# Antibody Fv design against a bacterial low-complexity protein

The target was a low-complexity protein from bacteria, possibly one domain of a longer chain. The binding site lay in loops near its N-terminus.

Target sequence: MSQNCPGCNLQGVDLGEASLMRANLAGANLSNAKLTRANLKWANLKGANLTGADLSGANLAGADLAGANLERANLTGANLEQTNLRGATIDGAIGLDLEKAIR

Starting Fv: VH: DVQLQQSGAELVRPGASVKLSCKASGYTFTDYAMHWVKQTPVHGLEWIGAIYPSLDLAAYSQKFKGKATKTADKSSSTAYMELRSLTSEDSAVYYCTINNYKDPTLIYWGQGTLVTVSS VL: DIVMTQSPKSMSMSVGERVTLSCKASENIGNALSWYQQKPEQSPKLLIYGASNRYTGVPDRFTGSGSATDFTLTLSSVQAEDLADYYCGQNYKQPITFGAGTKLELK

Co-folded model of the target and the binder:
Amino acid sequence: MSQNCPGCNLQGVDLGEASLMRANLAGANLSNAKLTRANLKWANLKGANLTGADLSGANLAGADLAGANLERANLTGANLEQTNLRGATIDGAIGLDLEKAIR
Amino acid sequence: DVQLQQSGAELVRPGASVKLSCKASGYTFTDYAMHWVKQTPVHGLEWIGAIYPSLDLAAYSQKFKGKATKTADKSSSTAYMELRSLTSEDSAVYYCTINNYKDPTLIYWGQGTLVTVSS
Amino acid sequence: DIVMTQSPKSMSMSVGERVTLSCKASENIGNALSWYQQKPEQSPKLLIYGASNRYTGVPDRFTGSGSATDFTLTLSSVQAEDLADYYCGQNYKQPITFGAGTKLELK
Repeated sequence: MSQNCPGCNLQGVDLGEASLMRANLAGANLSNAKLTRANLKWANLKGANLTGADLSGANLAGADLAGANLERANLTGANLEQTNLRGATIDGAIGLDLEKAIR
Repeated sequence: DVQLQQSGAELVRPGASVKLSCKASGYTFTDYAMHWVKQTPVHGLEWIGAIYPSLDLAAYSQKFKGKATKTADKSSSTAYMELRSLTSEDSAVYYCTINNYKDPTLIYWGQGTLVTVSS
Repeated sequence: DIVMTQSPKSMSMSVGERVTLSCKASENIGNALSWYQQKPEQSPKLLIYGASNRYTGVPDRFTGSGSATDFTLTLSSVQAEDLADYYCGQNYKQPITFGAGTKLELK
């Protein structure tokens, strides 16, 4: 997989519907990014800043969001099956359904 | 030194397509996002979209979806933009410009490519 | 889309005068504002990023200020080589948008 952007500043980017399966985005700044319906299955988002991001409808199944900042993120309709959320900050997140996530 | 060398001026007919290029040197191609910006006297500077070589992805302004297609060739460090179904509204100077993945600021700009669409 | 509004559209100045250019954003963009100088038949050149940081090689007479929605570019003492168009652009979120520009002319 060639999608390798750890620590990248992607603030405010429009990656709606993007294919990011297994992408390495550890520590990336994705604050206020549009990730609507993006495929982030198995992506590495450890420690990523997703503050205010729009993840509505995104597929985060199996993604690693350990230590990520999801403050005020929109997760309405997102698939969180087996998503690792240990240590993530979720204050003010919208539509967060933790039932199938790993906490 | 960072350089963005753009392809030469184009004189094209309405309805045709044109493919513009931007060859990058002086930096690691995959450490930067490459953007395209249109400039006309009437509308000023308009962002068309970006390509992210490290992600193999592109983003487009809604205004330019269907008009512009962006690709990149990592082996030659060259970004391309194809403009299709040209009209006189597409006559402009087109710039490539880049940001480092550490900062979203558009720092370096190519010299521009003039596209003239005439009947 | 974030609308960037620049004023004035143009101004004529004498060498040595102080100039202030305005750029207003239609929503809060924090400090994600850049200023560009464009001389005739040249590409834009970065002057200021992050609202207030001068880019390498930019003379001290250029000062950026402001935050949130209201931004200014101040030239403390205009020089002949400052004759150009000046644009603000936001990089807070895509689509990236620019102001319509301010033309600076010398009397």

All structures and binding effects here were computed, not measured. Numbering is sequential along each chain, with no antibody scheme applied. Binder residues are labelled VH or VL, and unlabelled residues belong to the target.

In the starting model, CDR-H2 lay against Gln3 to Cys5 and a hydrophobic patch around Leu10, Val13, Leu15 and Leu20. CDR-H3 met Cys8 and Asn9, while CDR-L3 reached Gln11 to Asp14 and Asn32.

## CDR-H3 and CDR-H2

With VH Y101L in place, the binder was predicted to outperform the starting design, and it became the current lead. Leucine kept the tyrosine's packing on Cys8 and its backbone hydrogen bond with Asn9, while VL Asn91 lost a bond to Gln11. The contacts did not explain the gain, though a smaller aliphatic side chain may fit this loop more easily.

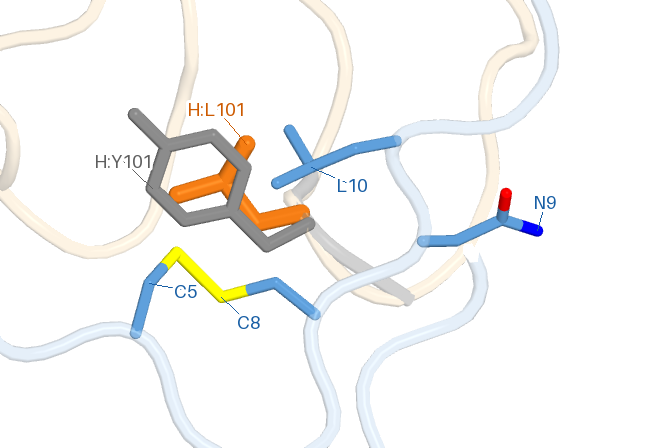
VH Y101L beside target Cys5, Cys8, Asn9 and Leu10, with the old side chain gray, the new one orange and target residues blue. Throughout, dashed lines are the polar contacts of just the one model drawn; the discussion ignores those that don't recur across predictions.

VH S54A with L57I was worth a look because it improved predicted binding, and both replacements were kept. VH Ala54 made a backbone hydrogen bond with Asn4, which the serine had only grazed in the current lead. VH Ile57 retained hydrophobic packing on Leu15 and Leu20 but left Ala18, and VL Tyr92 gained a backbone bond to Gln11. Neither replacement could be credited alone.

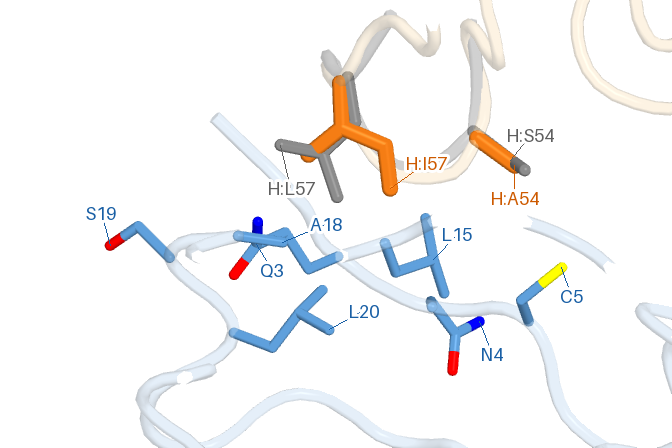
VH S54A and L57I with target Asn4, Leu15, Ala18 and Leu20.

VH I57S with A59H weakened predicted binding. Serine scarcely reached Leu15 and Ala18, giving up the isoleucine's packing on Leu15 and Leu20. The histidine settled against Asp14, which alanine had hardly touched, and neighbouring contacts shifted. A small polar residue probably covered the leucine patch poorly, although the histidine may have contributed.

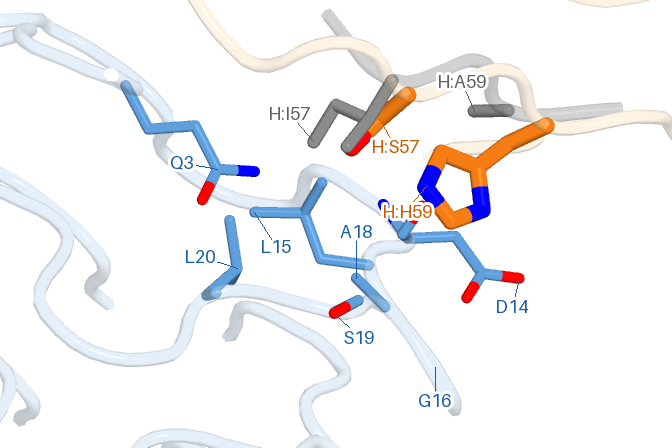
VH I57S and A59H with target Asp14, Leu15, Ala18 and Leu20.

Following VH D56G and L101F, the modelled complex was less stable. VH position 56 had no lasting target contact either way, and phenylalanine kept the leucine's contacts with Cys8 and Asn9. Some nearby contacts formed, but VL Tyr92 lost its hydrogen bond to Asn32. Either the aromatic ring or a more flexible CDR-H2 could have been responsible.

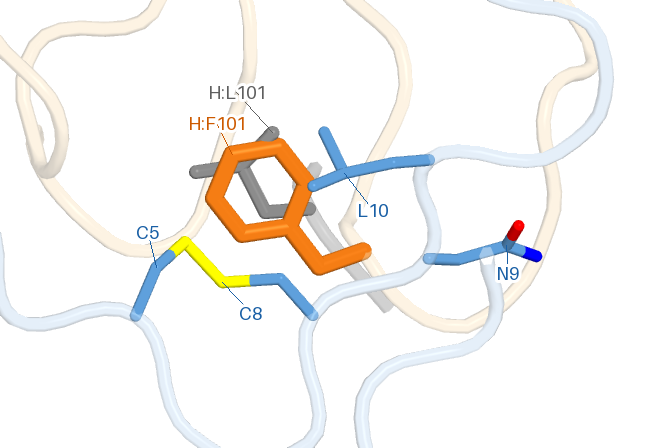
VH L101F with target Cys5, Cys8, Asn9 and Leu10.

With VH Y52F and D56N in place, the variant was predicted to underperform the current lead. Phenylalanine packed on Leu10 and Val13 as tyrosine had, and VH position 56 still made no steady contact. The loss of a hydroxyl or a charge may have mattered, but the contacts offered no explanation.

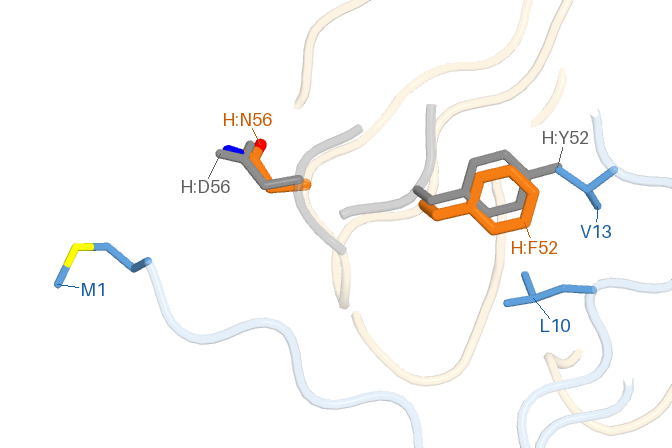
VH Y52F and D56N with target Met1, Leu10 and Val13.

VH K102R was of interest because it left predicted binding about where it was. Lysine had only brushed Asn9, whereas arginine hydrogen-bonded to the backbone of Pro6 and Gly7. Such bonds may do little more than replace bonds to water. The current lead was unchanged.

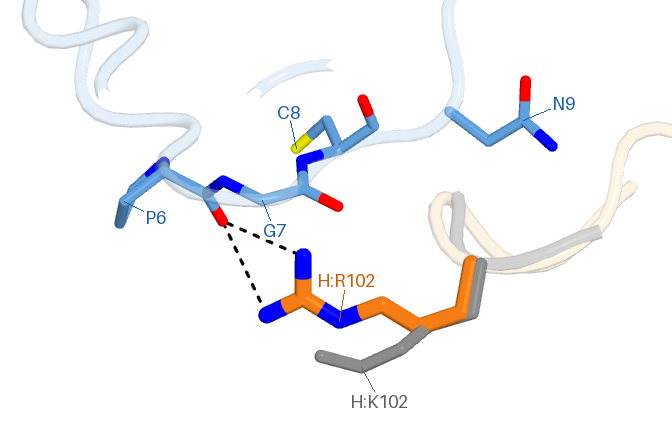
VH K102R with target Pro6, Gly7, Cys8 and Asn9.

## CDR-L3 and the hydrophobic contacts of VH

VL Y92P greatly weakened predicted binding. The tyrosine had made a backbone hydrogen bond to Gln11 and a hydrogen bond to Asn32, and the variant could not be placed reliably on the target. Proline lacks both a hydroxyl and a backbone NH, and it may also have distorted CDR-L3.

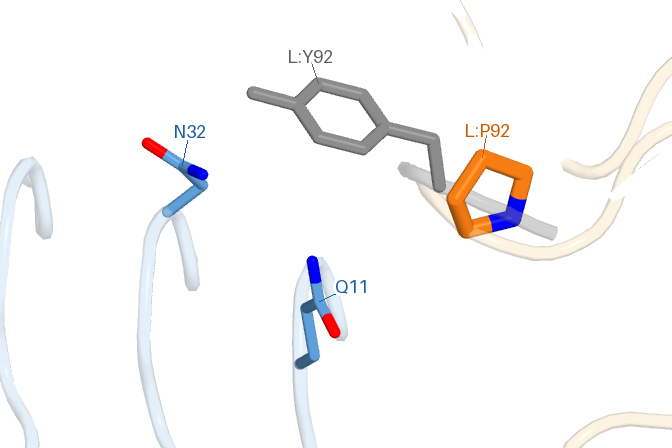
VL Y92P with target Gln11 and Asn32.

Following VH Y52I and VL Q94L, the complex was predicted to be far less stable, and no dependable binding mode emerged. The tyrosine had covered Leu10 and Val13. The glutamine had packed on Val13 and hydrogen-bonded to the backbone of Gly12 and Asp14. Losing either the broad ring or the polar amide could have undone this part of the interface.

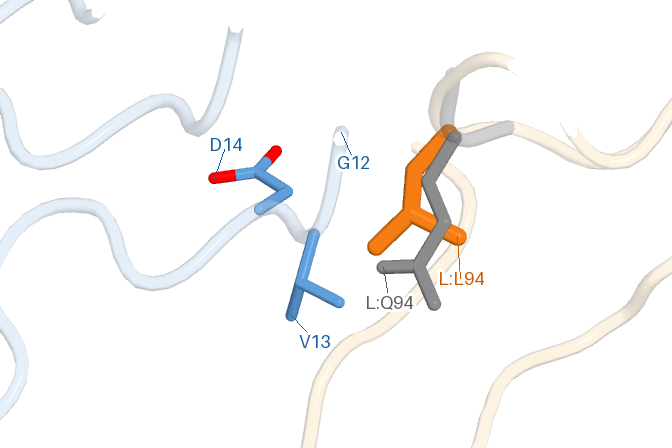
VL Q94L, overlaid on the earlier design's pose, with target Gly12, Val13 and Asp14.

With VH L55F and L101Q in place, the binder fell far below the current lead in the predictions, and its position on the target was uncertain. VH Leu55 had packed among Gln3, Cys5 and Leu25, with a backbone bond to Gln3. Phenylalanine may have crowded that space, while glutamine put a polar group where VH Leu101 had met Cys8.

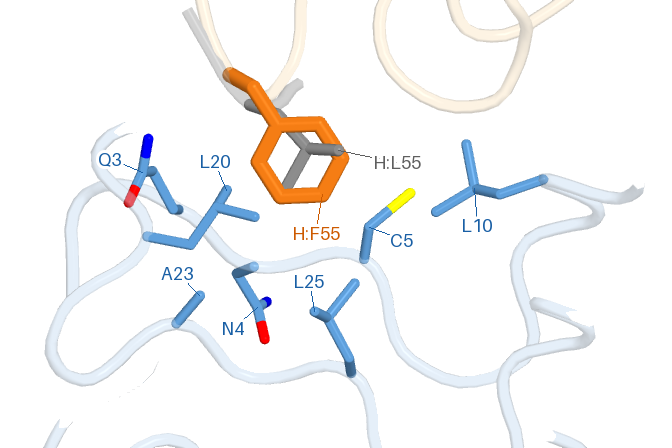
VH L55F with target Gln3, Cys5, Leu10, Leu20 and Leu25.

VH Y52A with L101T deserved a look because it severely impaired predicted binding. The model found no convincing arrangement for the complex. Both replacements shortened side chains that had packed on the target, the tyrosine on Leu10 and Val13 and the leucine on Cys8, so too little nonpolar contact may have remained.

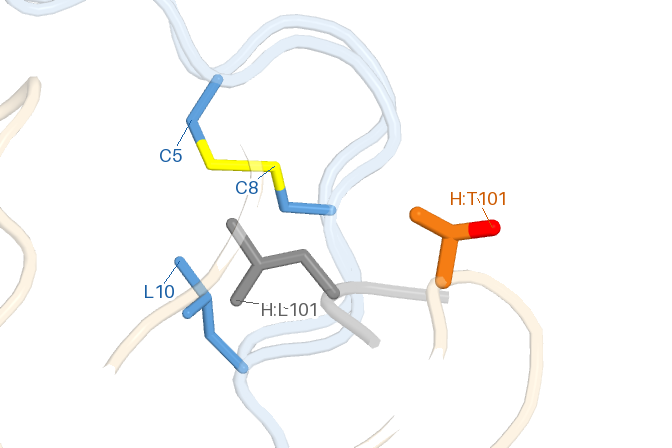
VH L101T, overlaid on the earlier design's pose, with target Cys5, Cys8 and Leu10.

## The leucine patch and the loop around Asn9

VH I57V with K102R improved predicted binding, and this variant became the current lead. Valine packed on Leu15 and Ala18 instead of Leu15 and Leu20, while VH Leu55 took up Leu20 and VH Tyr52 reached Leu15. The arginine, like the lysine, only skimmed Asn9. Since VH K102R alone had been neutral, the valine probably drove the gain, perhaps by staying hydrophobic while making room for its neighbours.

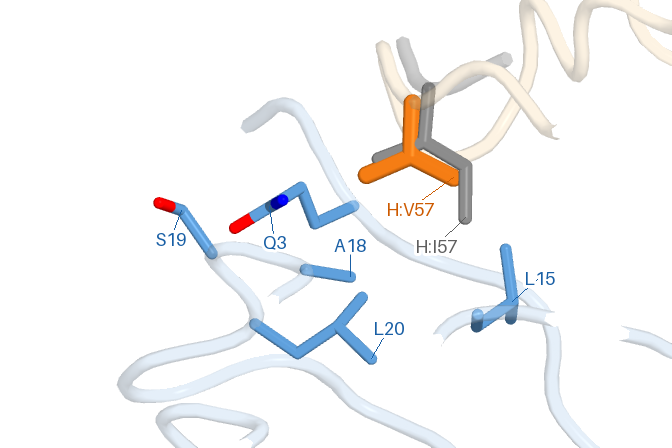
VH I57V with target Leu15, Ala18 and Leu20.

Following VH A33H and A54N, the computed complex was less stable. Histidine came just within reach of Cys5 and Leu10, where alanine had made no steady contact. Asparagine kept the backbone bond with Asn4 and added a bond to that residue's backbone, but the bond with Gln3 disappeared. CDR-H3 gained contacts while VH Leu55 left Leu25, suggesting that the added bulk shifted the fit.

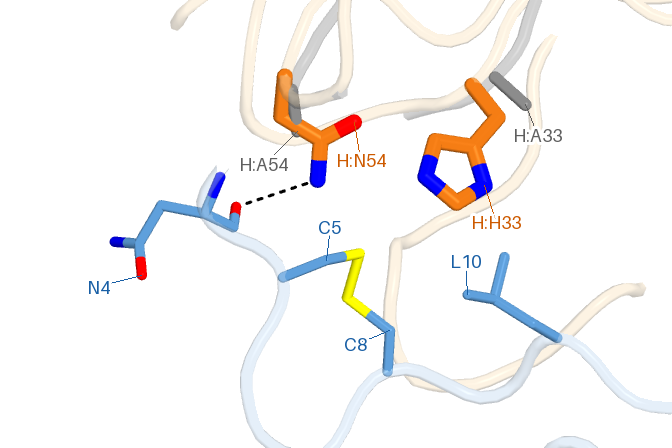
VH A33H and A54N with target Asn4, Cys5, Cys8 and Leu10.

With VH D103S and P104I in place, the binder was predicted to outperform the current lead, and it took over that role. Both original residues had been at the fringe of Asn9. Serine stayed there, while isoleucine packed on Gln11. The new packing, the removed charge or a backbone freed of proline could each have helped.

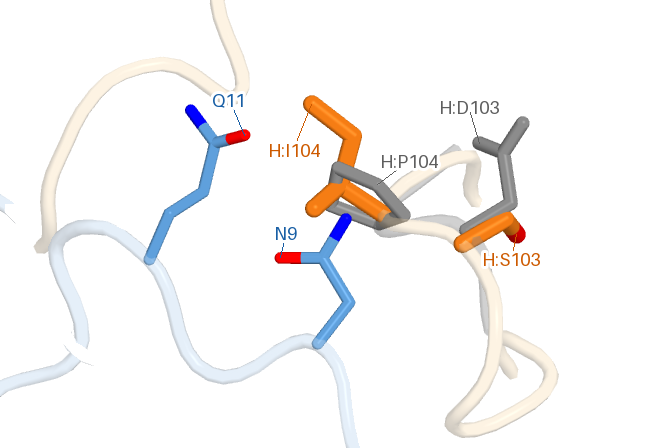
VH D103S and P104I with target Asn9 and Gln11.

VH Y52F with R102N was worth a look because it sharply impaired predicted binding. Phenylalanine preserved the packing on Leu10, Val13 and Leu15, but asparagine lost the arginine's hydrogen bond to the Pro6 backbone and only grazed Asn9. Both variants carrying VH Y52F had fared worse, hinting at a role for the hydroxyl, though neither isolated it.

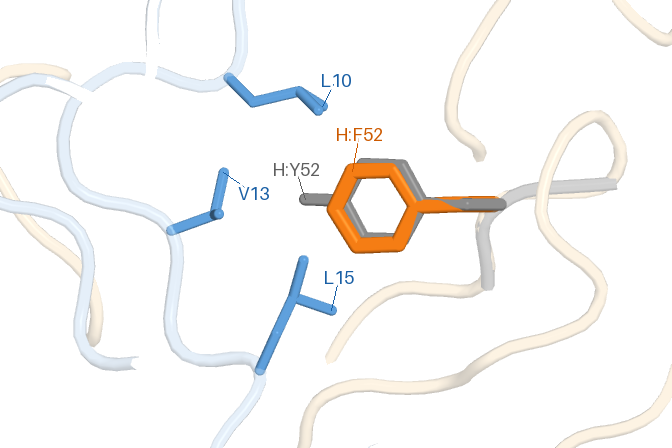
VH Y52F with target Leu10, Val13 and Leu15.

VH L101Y with S103D, which restored two starting residues, greatly weakened predicted binding. Tyrosine kept the Cys8 packing and Asn9 bond and also reached Cys5 and Leu10, while aspartate remained as peripheral as serine. More contact thus did not mean a better design, in line with the earlier preference for leucine, though the returning charge may also have hurt.

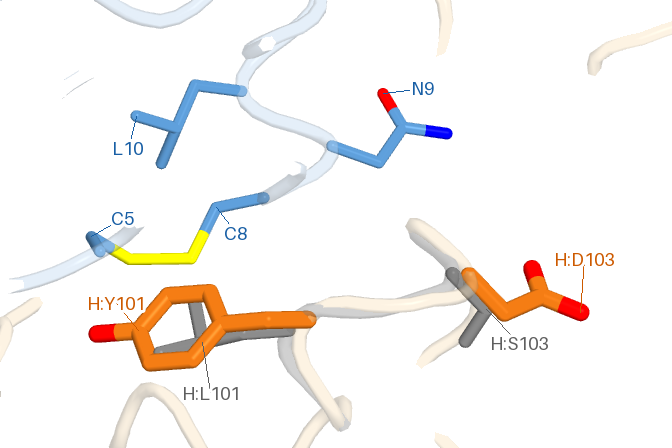
VH L101Y and S103D with target Cys5, Cys8, Asn9 and Leu10.

Following VH L101W and VL Y92K, the modelled complex was much less stable. Tryptophan kept the leucine's contacts and extended onto Gly7. Lysine lost the tyrosine's hydrogen bond to Asn32 and lay only loosely near Gln11, Gly12 and Asn32. The bulky ring and the missing bond were both plausible causes.

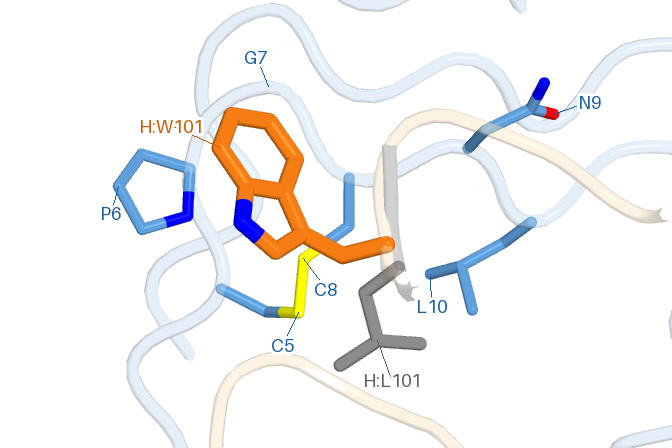
VH L101W with target Cys5, Gly7, Cys8 and Asn9.

With VH A59Y and R102Y in place, the binder was predicted to underperform the current lead by a wide margin. VH Tyr59 packed on Asp14, which alanine had barely reached, and VH Tyr102 traded the arginine's Pro6 bond for packing on Gly7 and Cys8. VH Val57 lost Leu15, so the rings may have displaced CDR-H2 from the leucine patch.

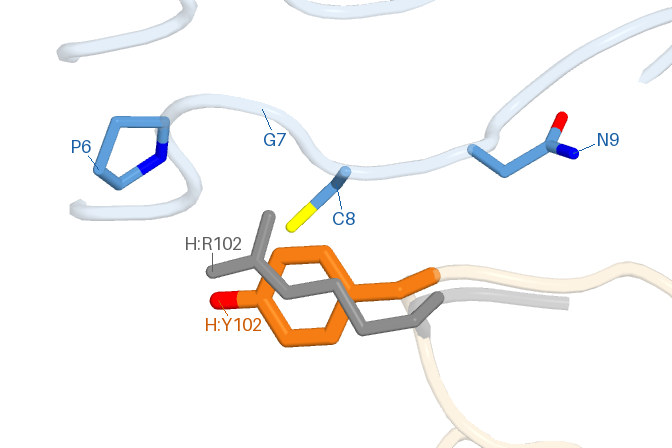
VH R102Y with target Pro6, Gly7, Cys8 and Asn9.

## The whole interface

The best design carried VH S54A, L57V, Y101L, K102R, D103S and P104I, with VL unchanged. It was predicted to bind far better than the starting Fv, with a confidently modelled interface.

Final Fv: VH: DVQLQQSGAELVRPGASVKLSCKASGYTFTDYAMHWVKQTPVHGLEWIGAIYPALDVAAYSQKFKGKATKTADKSSSTAYMELRSLTSEDSAVYYCTINNLRSITLIYWGQGTLVTVSS VL: DIVMTQSPKSMSMSVGERVTLSCKASENIGNALSWYQQKPEQSPKLLIYGASNRYTGVPDRFTGSGSATDFTLTLSSVQAEDLADYYCGQNYKQPITFGAGTKLELK

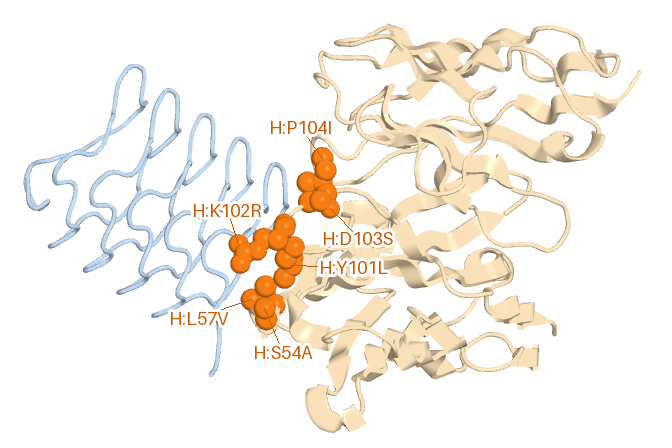
The final complex, with the target pale blue, the binder pale orange and side chains that differ from the start as orange spheres.

The predictions favored hydrophobic cover of the target's nonpolar residues: VH Tyr52 on Leu10, Val13 and Leu15, VH Leu55 on Cys5, Leu20 and Leu25, and a compact valine at VH 57 on Leu15. Along the neighbouring loop, they favored aliphatic side chains, with VH Leu101 on Cys8 and VH Ile104 on Gln11, alongside a small neutral residue at VH 103.

Hydrogen bonds complemented this packing. The backbones of VH Leu55, Ala54 and Leu101 bonded to Gln3, Asn4 and Asn9 respectively, and the long, basic VH Arg102 reached the Pro6 backbone, although lysine had served about as well. VL Tyr92 bonded to Asn32, and VL Gln94 to the backbone of Gly12 and Asp14.

The predictions argued most directly against proline at VL 92 and tyrosine at VH 101. Paired replacements gave weaker grounds to avoid other aromatic or polar residues at VH 101, any change to VH Tyr52, serine at VH 57, and extra bulk at VH 33, 54, 55 or 59. Overall, they favored well-fitted side chains over larger ones that simply touched more of the target.